# Antibody Fv designs against a C40 family peptidase from Bacillota

Target sequence: MGVPYVWGGTAPDGWDCSGYTQYVMKENGITIPRTAVEQYNTGTAVNKTDLKAGDLVFFTTYKPGASHVGFYMGDGKFIHASSAAKEVTINSLSEDYYTQHYIGARRYIQ

Starting Fv, numbered sequentially along each chain: VH: EVKLVESGEGLVKPGGSLKLSCAASGFTFSSYAMSWVRQTPEKRLDWVAYIRKSGRGAYYADTVKGRFTISRDNARNTLYLQMSSLKSEDTAMYYCTRVHVLPYSHYFDVWGTGTTVTVSS VL: DIVMTQSQKFMSTSVGDRVSVTCKASQNVDEAVAWYQQKSGQSPKVVIYSASFRFSGVPDRFTGSGSGTDFTLTISNVQSEDLAEYFCHQSKQDPQTFGGGTKLEIK

The predicted pose of the binder on its target:
Amino acid sequence: MGVPYVWGGTAPDGWDCSGYTQYVMKENGITIPRTAVEQYNTGTAVNKTDLKAGDLVFFTTYKPGASHVGFYMGDGKFIHASSAAKEVTINSLSEDYYTQHYIGARRYIQ
Amino acid sequence: EVKLVESGEGLVKPGGSLKLSCAASGFTFSSYAMSWVRQTPEKRLDWVAYIRKSGRGAYYADTVKGRFTISRDNARNTLYLQMSSLKSEDTAMYYCTRVHVLPYSHYFDVWGTGTTVTVSS
Amino acid sequence: DIVMTQSQKFMSTSVGDRVSVTCKASQNVDEAVAWYQQKSGQSPKVVIYSASFRFSGVPDRFTGSGSGTDFTLTISNVQSEDLAEYFCHQSKQDPQTFGGGTKLEIK
Repeated sequence: MGVPYVWGGTAPDGWDCSGYTQYVMKENGITIPRTAVEQYNTGTAVNKTDLKAGDLVFFTTYKPGASHVGFYMGDGKFIHASSAAKEVTINSLSEDYYTQHYIGARRYIQ
Repeated sequence: EVKLVESGEGLVKPGGSLKLSCAASGFTFSSYAMSWVRQTPEKRLDWVAYIRKSGRGAYYADTVKGRFTISRDNARNTLYLQMSSLKSEDTAMYYCTRVHVLPYSHYFDVWGTGTTVTVSS
Repeated sequence: DIVMTQSQKFMSTSVGDRVSVTCKASQNVDEAVAWYQQKSGQSPKVVIYSASFRFSGVPDRFTGSGSGTDFTLTISNVQSEDLAEYFCHQSKQDPQTFGGGTKLEIK
């Protein structure tokens, strides 16, 4: 099982966070649901201490529940589509914002 | 030390042009989106423009769209603002800013010292 | 455009007091609000981001609260070095906009 293919430093227009994760997974032959909530409800739960590159990490942002998602990259970092920047960016799970908003992780790699 | 230093100050007549530069140091410039924010003589803060970290994708306030161009040279760690068709209401202190991005918001975590643009007859 | 309104242009307080600076958005901006402090002759500096998160190095007497349209920056135990102008800023929607500022005076 390999780390999901990561598109360059920019997301195409029209993608949100879960559209980005769905696209990357599709390019790696894995079908996942379209919305962050469904992606959170479907994959195999992973404890934060057991994260591996390619795991999906989920956050509560502008609304309750799983409203934001990205790919764990290892070393406490994750990559995600940020609608505010209109591009793919890398952040650390140790940032206060992401620490406080983290709700869980899911694994889809078979 | 993270630093942003603007240059290109000038006194320009209405309709004139001016190019501002911002030299960045102490951080990986190509990893950050950048912005220009100006402060009028009345002390109001106006967002002017935003550029993505790659340089692909630029966004402007309506009041400057079509007249100003934001650009960056990641090899030289430099941000630019090309201003043309300048108006008296463009008179302000212009700040170069570094953007910290969150999923649905951002903020300006580093500001330069500013450079003055005066548009007057 | 989203209008950010700081109805208090000037506020006067004493060292040790608690002061609240308010900011109202003309439409929902979720939590996409930051607060900037600008001392005389200096560039602005961020103190609060995402409505309620303190920027690194900002004293814990600074707190931000609110969501949607109503936002507050509260300074507890005001110190003389808190003399500054305070601006709110929304990044929910372009064009990004700032409040008109609130100048805090320390007696």

All structures and outcomes here are computed predictions, and none has been confirmed by experiment.

## Heavy-chain tyrosine 50 to phenylalanine and arginine 52 to tyrosine

In the starting design, the first incumbent, heavy-chain Tyr50 grazes target Ala84 and Ala85. Heavy-chain Arg52 lies against target Lys86 and Glu87 and hydrogen-bonds to the Lys86 backbone.

The complex bearing both swaps is predicted to be looser, so the incumbent stays. The candidate cannot be placed reliably on the target. Losing the arginine's hydrogen bond may matter, but neither swap is tested alone.

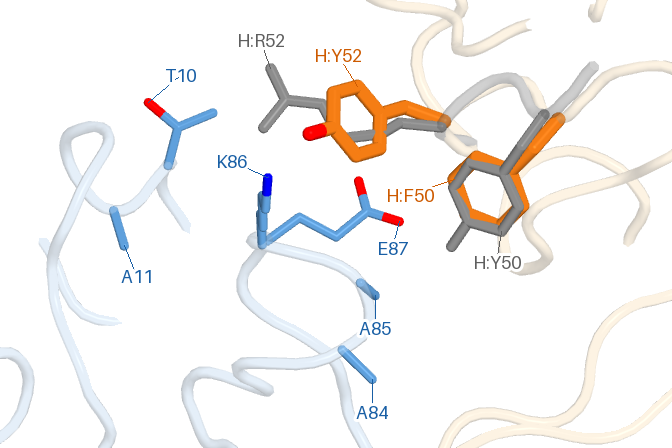
Heavy-chain tyrosine 50 to phenylalanine and arginine 52 to tyrosine, with old side chains gray, new ones orange, and target residues including Ala85, Lys86 and Glu87 blue. In every panel, a dashed line is a polar contact in that particular model; some don't hold up in repeat predictions, and the text doesn't count them.

## Heavy-chain leucine 102 to glutamine, light-chain phenylalanine 53 to isoleucine

Heavy-chain Leu102, in CDR-H3, nestles against target Tyr97 and Tyr98, and its backbone hydrogen-bonds to target Ser82. Light-chain Phe53 covers the target's helical Asp96, Tyr97, Gln100 and His101.

Predicted affinity for this candidate goes down, and no dependable pose emerges. A polar amide and a smaller aliphatic group may cover this aromatic patch less well.

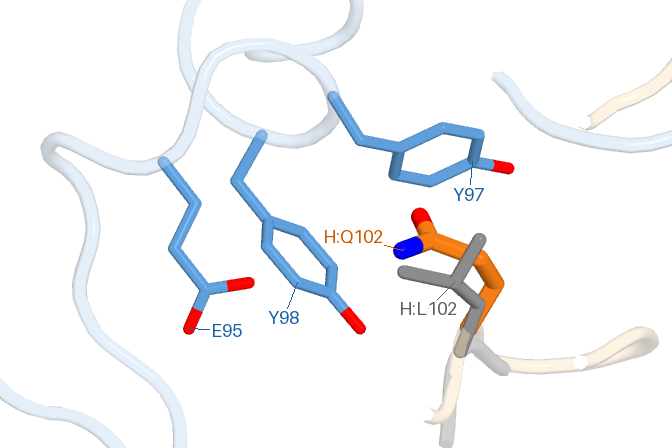
Heavy-chain leucine 102 to glutamine, with target Glu95, Tyr97 and Tyr98.

## Heavy-chain proline 103 to glutamine, light-chain tyrosine 49 to tryptophan

Heavy-chain Pro103 sits among target Thr61, His68, Tyr97 and Tyr98, bonding backbone to backbone with Ser83 and Ala84. Light-chain Tyr49, in the framework, brushes target Asp96 and Tyr97.

After these swaps, the binder is expected to lose affinity relative to the incumbent. Its placement is uncertain, but removing proline's ring could relax a loop shaped for those backbone bonds.

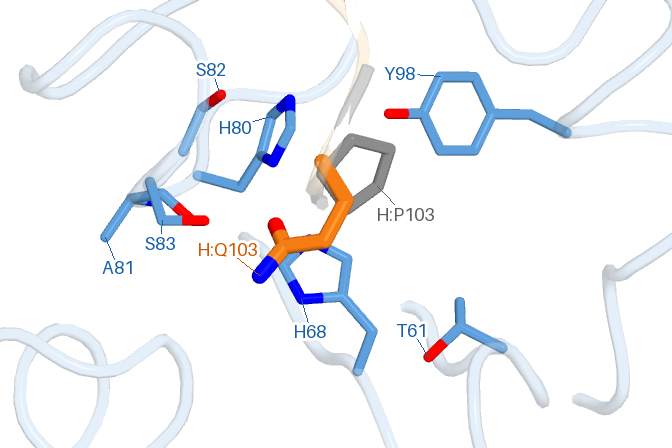
Heavy-chain proline 103 to glutamine, with target Thr61, His68, Ser83 and Tyr98.

## Heavy-chain leucine 102 to phenylalanine

This swap changes only the leucine resting on target Tyr97 and Tyr98.

Predicted affinity is diminished versus the incumbent. No trustworthy pose shows why, though the larger, rigid ring may not fit beside the two tyrosines.

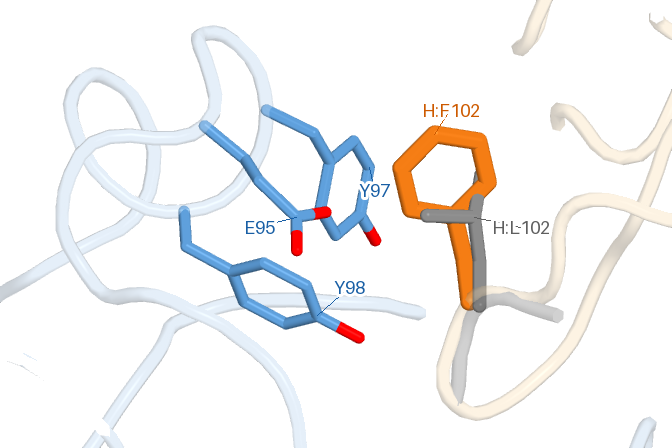
Heavy-chain leucine 102 to phenylalanine, with target Glu95, Tyr97 and Tyr98.

## Heavy-chain arginine 56 to glycine and histidine 100 to tyrosine

Heavy-chain Arg56 has no lasting target contact, while heavy-chain His100 hydrogen-bonds to target Glu95.

The candidate's modelled grip loosens, and its contacts are unresolved. Tyrosine may be too long to reproduce the histidine's bond, or glycine may make CDR-H2 too flexible.

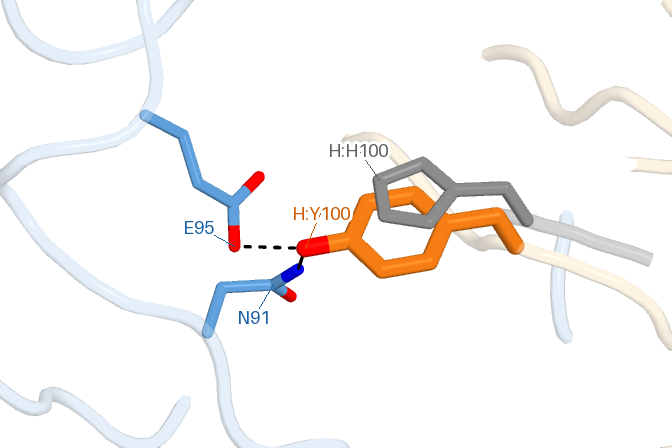
Heavy-chain histidine 100 to tyrosine, with target Asn91 and Glu95.

## Light-chain tyrosine 49 to tryptophan

Here the framework tyrosine that skims target Asp96 and Tyr97 changes alone.

Binding is expected to decrease relative to the incumbent, so this swap is unfavorable even with heavy-chain Pro103 intact. The pose is uncertain; the bulkier indole may crowd the edge of the interface.

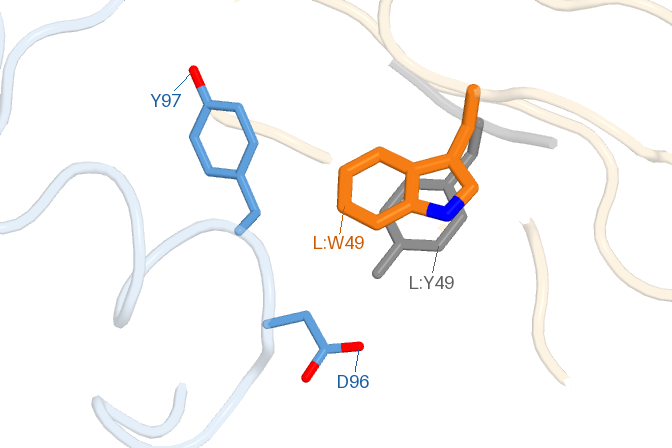
Light-chain tyrosine 49 to tryptophan, with target Asp96 and Tyr97.

## Heavy-chain tyrosine 50 to proline, light-chain serine 50 to glutamine

Heavy-chain Tyr50 just reaches target Ala84 and Ala85, and light-chain Ser50 rests against target Tyr97.

The resulting complex is predicted to be looser than the incumbent's and lacks a reliable pose. Proline could distort the strand entering CDR-H2, and glutamine could overfill the space beside Tyr97.

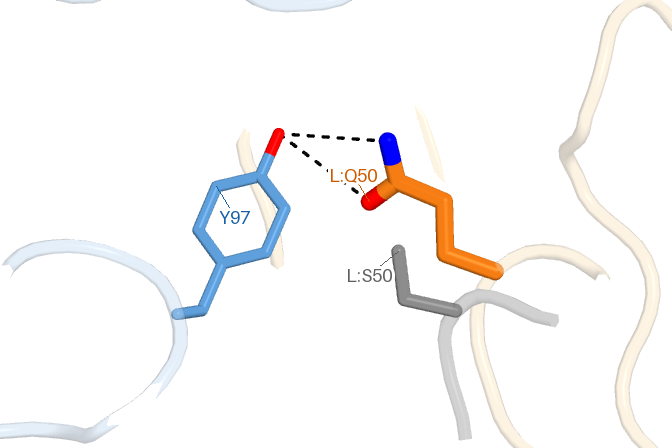
Light-chain serine 50 to glutamine, with target Tyr97.

## Heavy-chain histidine 100 to asparagine and serine 105 to arginine

Both swaps fall in CDR-H3, where His100 bonds to target Glu95 and Ser105 lightly touches target Ala84.

Predicted affinity goes down, leaving the starting design as incumbent. The new contacts are unknown, but asparagine may fall short of Glu95, or arginine may lack room.

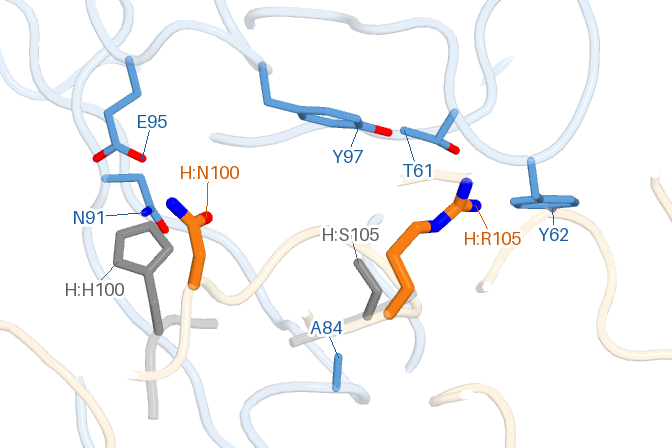
Heavy-chain histidine 100 to asparagine and serine 105 to arginine, with target Tyr62, Ala84, Glu95 and Tyr97.

## Heavy-chain serine 54 to arginine

Heavy-chain Ser54, in CDR-H2, makes no consistent contact with the target.

After this swap, the binder shows a predicted gain in affinity and becomes the incumbent. Arg54 finds no steady partner either, but heavy-chain Arg52 gains a salt bridge with target Asp13. The benefit may be indirect, perhaps from added positive charge near acidic target residues.

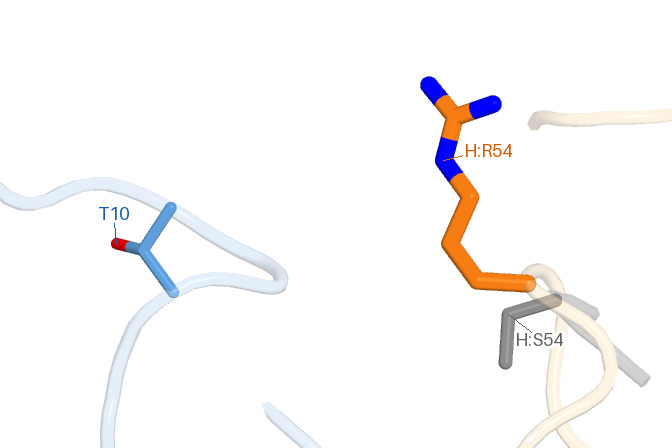
Heavy-chain serine 54 to arginine, with target Thr10.

## Heavy-chain tyrosine 50 to asparagine and leucine 102 to isoleucine

Heavy-chain Tyr50 now leans on target Ala85 and hydrogen-bonds to its backbone. Heavy-chain Leu102 still engages target Ser82, Tyr97 and Tyr98.

Predicted affinity is greatly diminished versus the incumbent, with no credible pose. Asparagine probably lacks tyrosine's reach, and isoleucine's branching near the backbone may disturb CDR-H3.

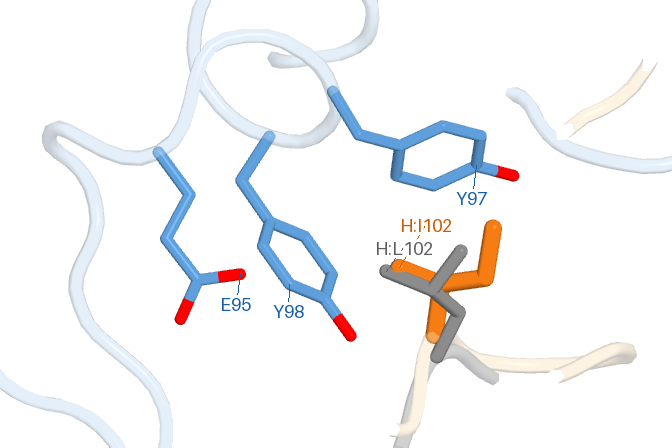
Heavy-chain leucine 102 to isoleucine, with target Glu95, Tyr97 and Tyr98.

## Heavy-chain tyrosine 59 to aspartate and leucine 102 to isoleucine

Heavy-chain Tyr59 lies along target Lys86, while heavy-chain Leu102 meets the target's tyrosine pair.

The candidate's modelled grip loosens sharply, and its placement is unclear. Isoleucine is a suspect because it features in this large loss and the previous one, though removing the ring beside Lys86 could also contribute.

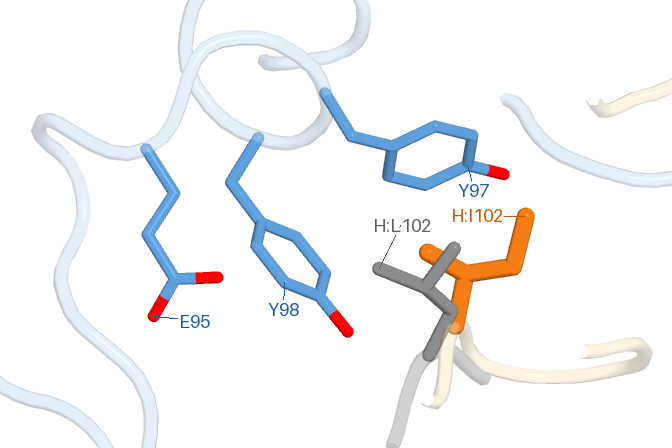
Heavy-chain leucine 102 to isoleucine, beside target Glu95, Tyr97 and Tyr98.

## Heavy-chain tyrosine 104 to threonine, light-chain glutamate 31 to isoleucine

Heavy-chain Tyr104 contacts target Thr61, Tyr62, His68 and Ser83 and hydrogen-bonds to the Ser67 backbone. Light-chain Glu31 has no stable target partner.

Binding is expected to decrease steeply, so the incumbent stands. No firm pose results. Threonine probably cannot span the surface that tyrosine covers in this incumbent, although the light-chain swap may share the cost.

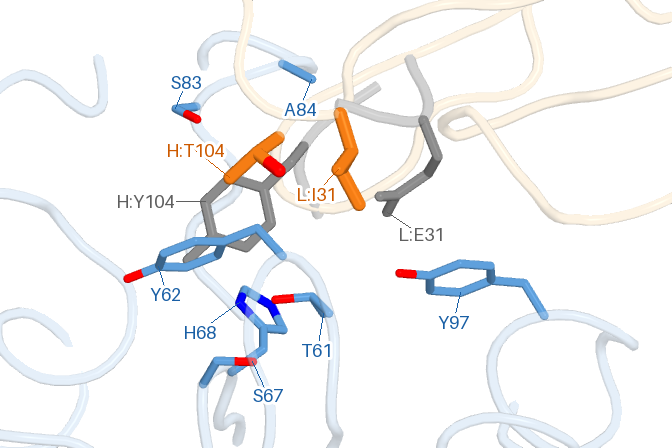
Heavy-chain tyrosine 104 to threonine and light-chain glutamate 31 to isoleucine, with target Thr61, Tyr62, Ser67 and His68.

## Heavy-chain lysine 53 to serine and histidine 106 to leucine

Heavy-chain Lys53 holds target Glu87 through packing, a salt bridge and a backbone hydrogen bond, and also bonds to the target Val88 backbone. Heavy-chain His106 hydrogen-bonds to the backbone of target Ala84.

The complex is predicted to be tighter, and both swaps carry forward. Ser53 bonds to Glu87 through backbone and side chain, Leu106 settles against Ala84, and light-chain Phe53 loses contact with target His101. A compact hydroxyl donor or nonpolar cover for alanine may outweigh the lost salt bridge.

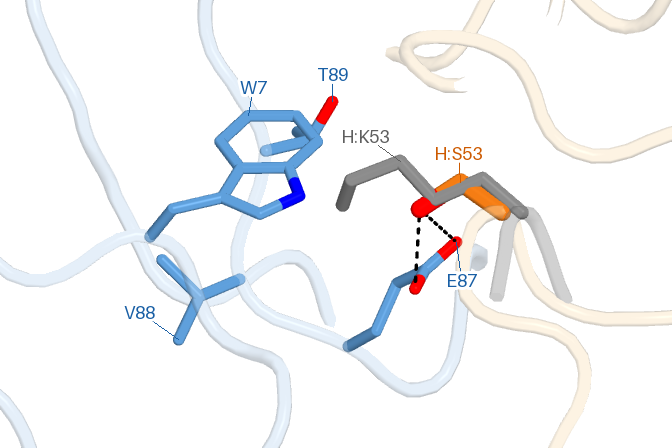
Heavy-chain lysine 53 to serine, with target Trp7, Glu87, Val88 and Thr89.

## Heavy-chain proline 103 to aspartate, light-chain aspartate 30 to tyrosine

Heavy-chain Pro103 occupies the pocket lined by target Thr61, His68, Tyr97 and Tyr98. Light-chain Asp30, in CDR-L1, makes no persistent target contact.

Predicted affinity goes up, making this candidate the incumbent. Asp103 hydrogen-bonds to target Thr61 and Tyr97, and its backbone bonds to Ser82, Ser83 and Tyr98. Light-chain Tyr30 meets target Tyr62. Elsewhere, heavy-chain Arg54 gains a salt bridge with target Glu87, while heavy-chain Tyr104 leaves target Ser83.

The hydroxyl-rich pocket may suit a short carboxylate better than the longer, neutral glutamine tried earlier, but the new aromatic contact could equally explain the gain.

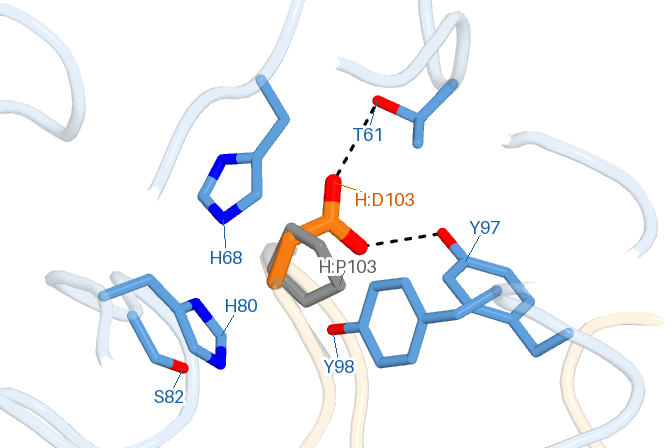
Heavy-chain proline 103 to aspartate, with target Thr61, His68, Ser82, Tyr97 and Tyr98.

## Heavy-chain arginine 52 to threonine and tyrosine 104 to threonine

Heavy-chain Arg52 lies against target Lys86 and Glu87, bonding to the Lys86 backbone. Heavy-chain Tyr104 now touches only target Tyr62.

After these swaps, the binder shows a predicted gain over the incumbent, and both are kept. Thr52 rests on Glu87, Thr104 grazes target Ser83 and Ala84, and heavy-chain Asp103 gains a hydrogen bond to target Tyr98.

Threonine 104 earlier accompanied a large loss. The tyrosine may have become dispensable as its contacts dwindled and light-chain Tyr30 reached Tyr62, though the partner swap also differs.

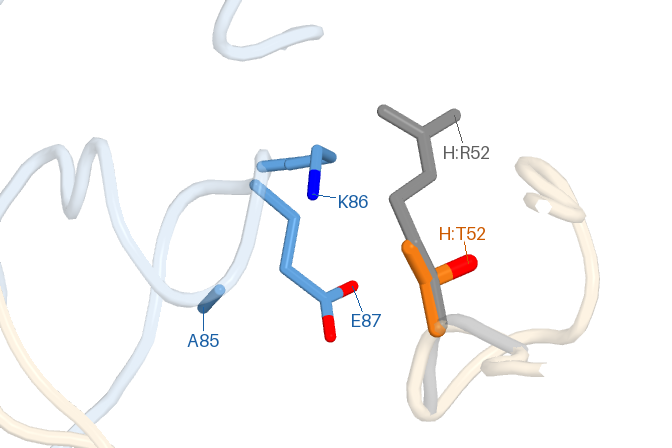
Heavy-chain arginine 52 to threonine, with the old binder laid onto the new pose beside target Ala85, Lys86 and Glu87.

## The combined swaps and what the target favors

This last candidate is the best overall, with predicted binding far stronger than at the start. It carries heavy-chain Thr52, Ser53, Arg54, Asp103, Thr104 and Leu106, plus light-chain Tyr30.

Final sequence: VH: EVKLVESGEGLVKPGGSLKLSCAASGFTFSSYAMSWVRQTPEKRLDWVAYITSRGRGAYYADTVKGRFTISRDNARNTLYLQMSSLKSEDTAMYYCTRVHVLDTSLYFDVWGTGTTVTVSS VL: DIVMTQSQKFMSTSVGDRVSVTCKASQNVYEAVAWYQQKSGQSPKVVIYSASFRFSGVPDRFTGSGSGTDFTLTISNVQSEDLAEYFCHQSKQDPQTFGGGTKLEIK

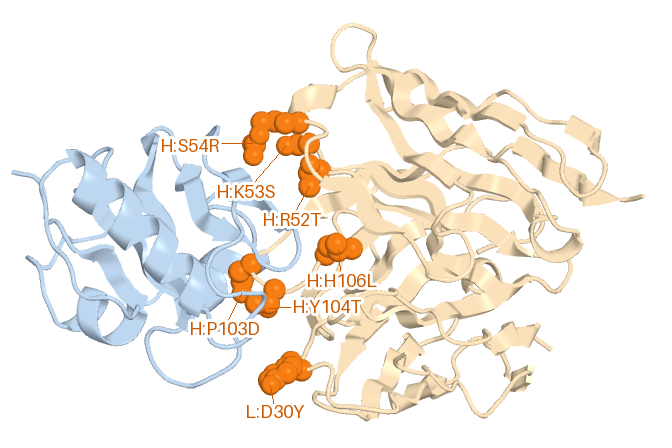
The final complex, with the target pale blue, the binder pale orange and changed side chains as orange spheres.

The predictions favor an interface centered on heavy-chain CDR-H3, whose backbone bonds to target Ser82 through Ala84. They favor leucine at 102 against target Tyr97 and Tyr98, a short hydrogen-bond acceptor at 103, histidine at 100 for target Glu95, and nonpolar residues at 101 and 106 over target Ala85 and Ala84.

In heavy-chain CDR-H2, the preferred design has tyrosines at 50 and 59 against target Ala85 and Lys86, small hydroxyl-bearing residues at 52 and 53 beside target Glu87, and arginine at 54. Only that arginine's benefit is isolated; the other retained swaps are supported as pairs.

On the light chain, aromatic rings at 30 and 53 cover target Tyr62 and the Asp96 to His101 stretch. Small Ser50 fits beside target Tyr97, and Asp94 forms a salt bridge with target Lys86.

The predictions argue against phenylalanine at heavy-chain 102 and tryptophan at light-chain 49. Every candidate replacing heavy-chain Tyr50, His100 or Leu102 fares worse, though mostly in paired swaps, so these residues are safest kept.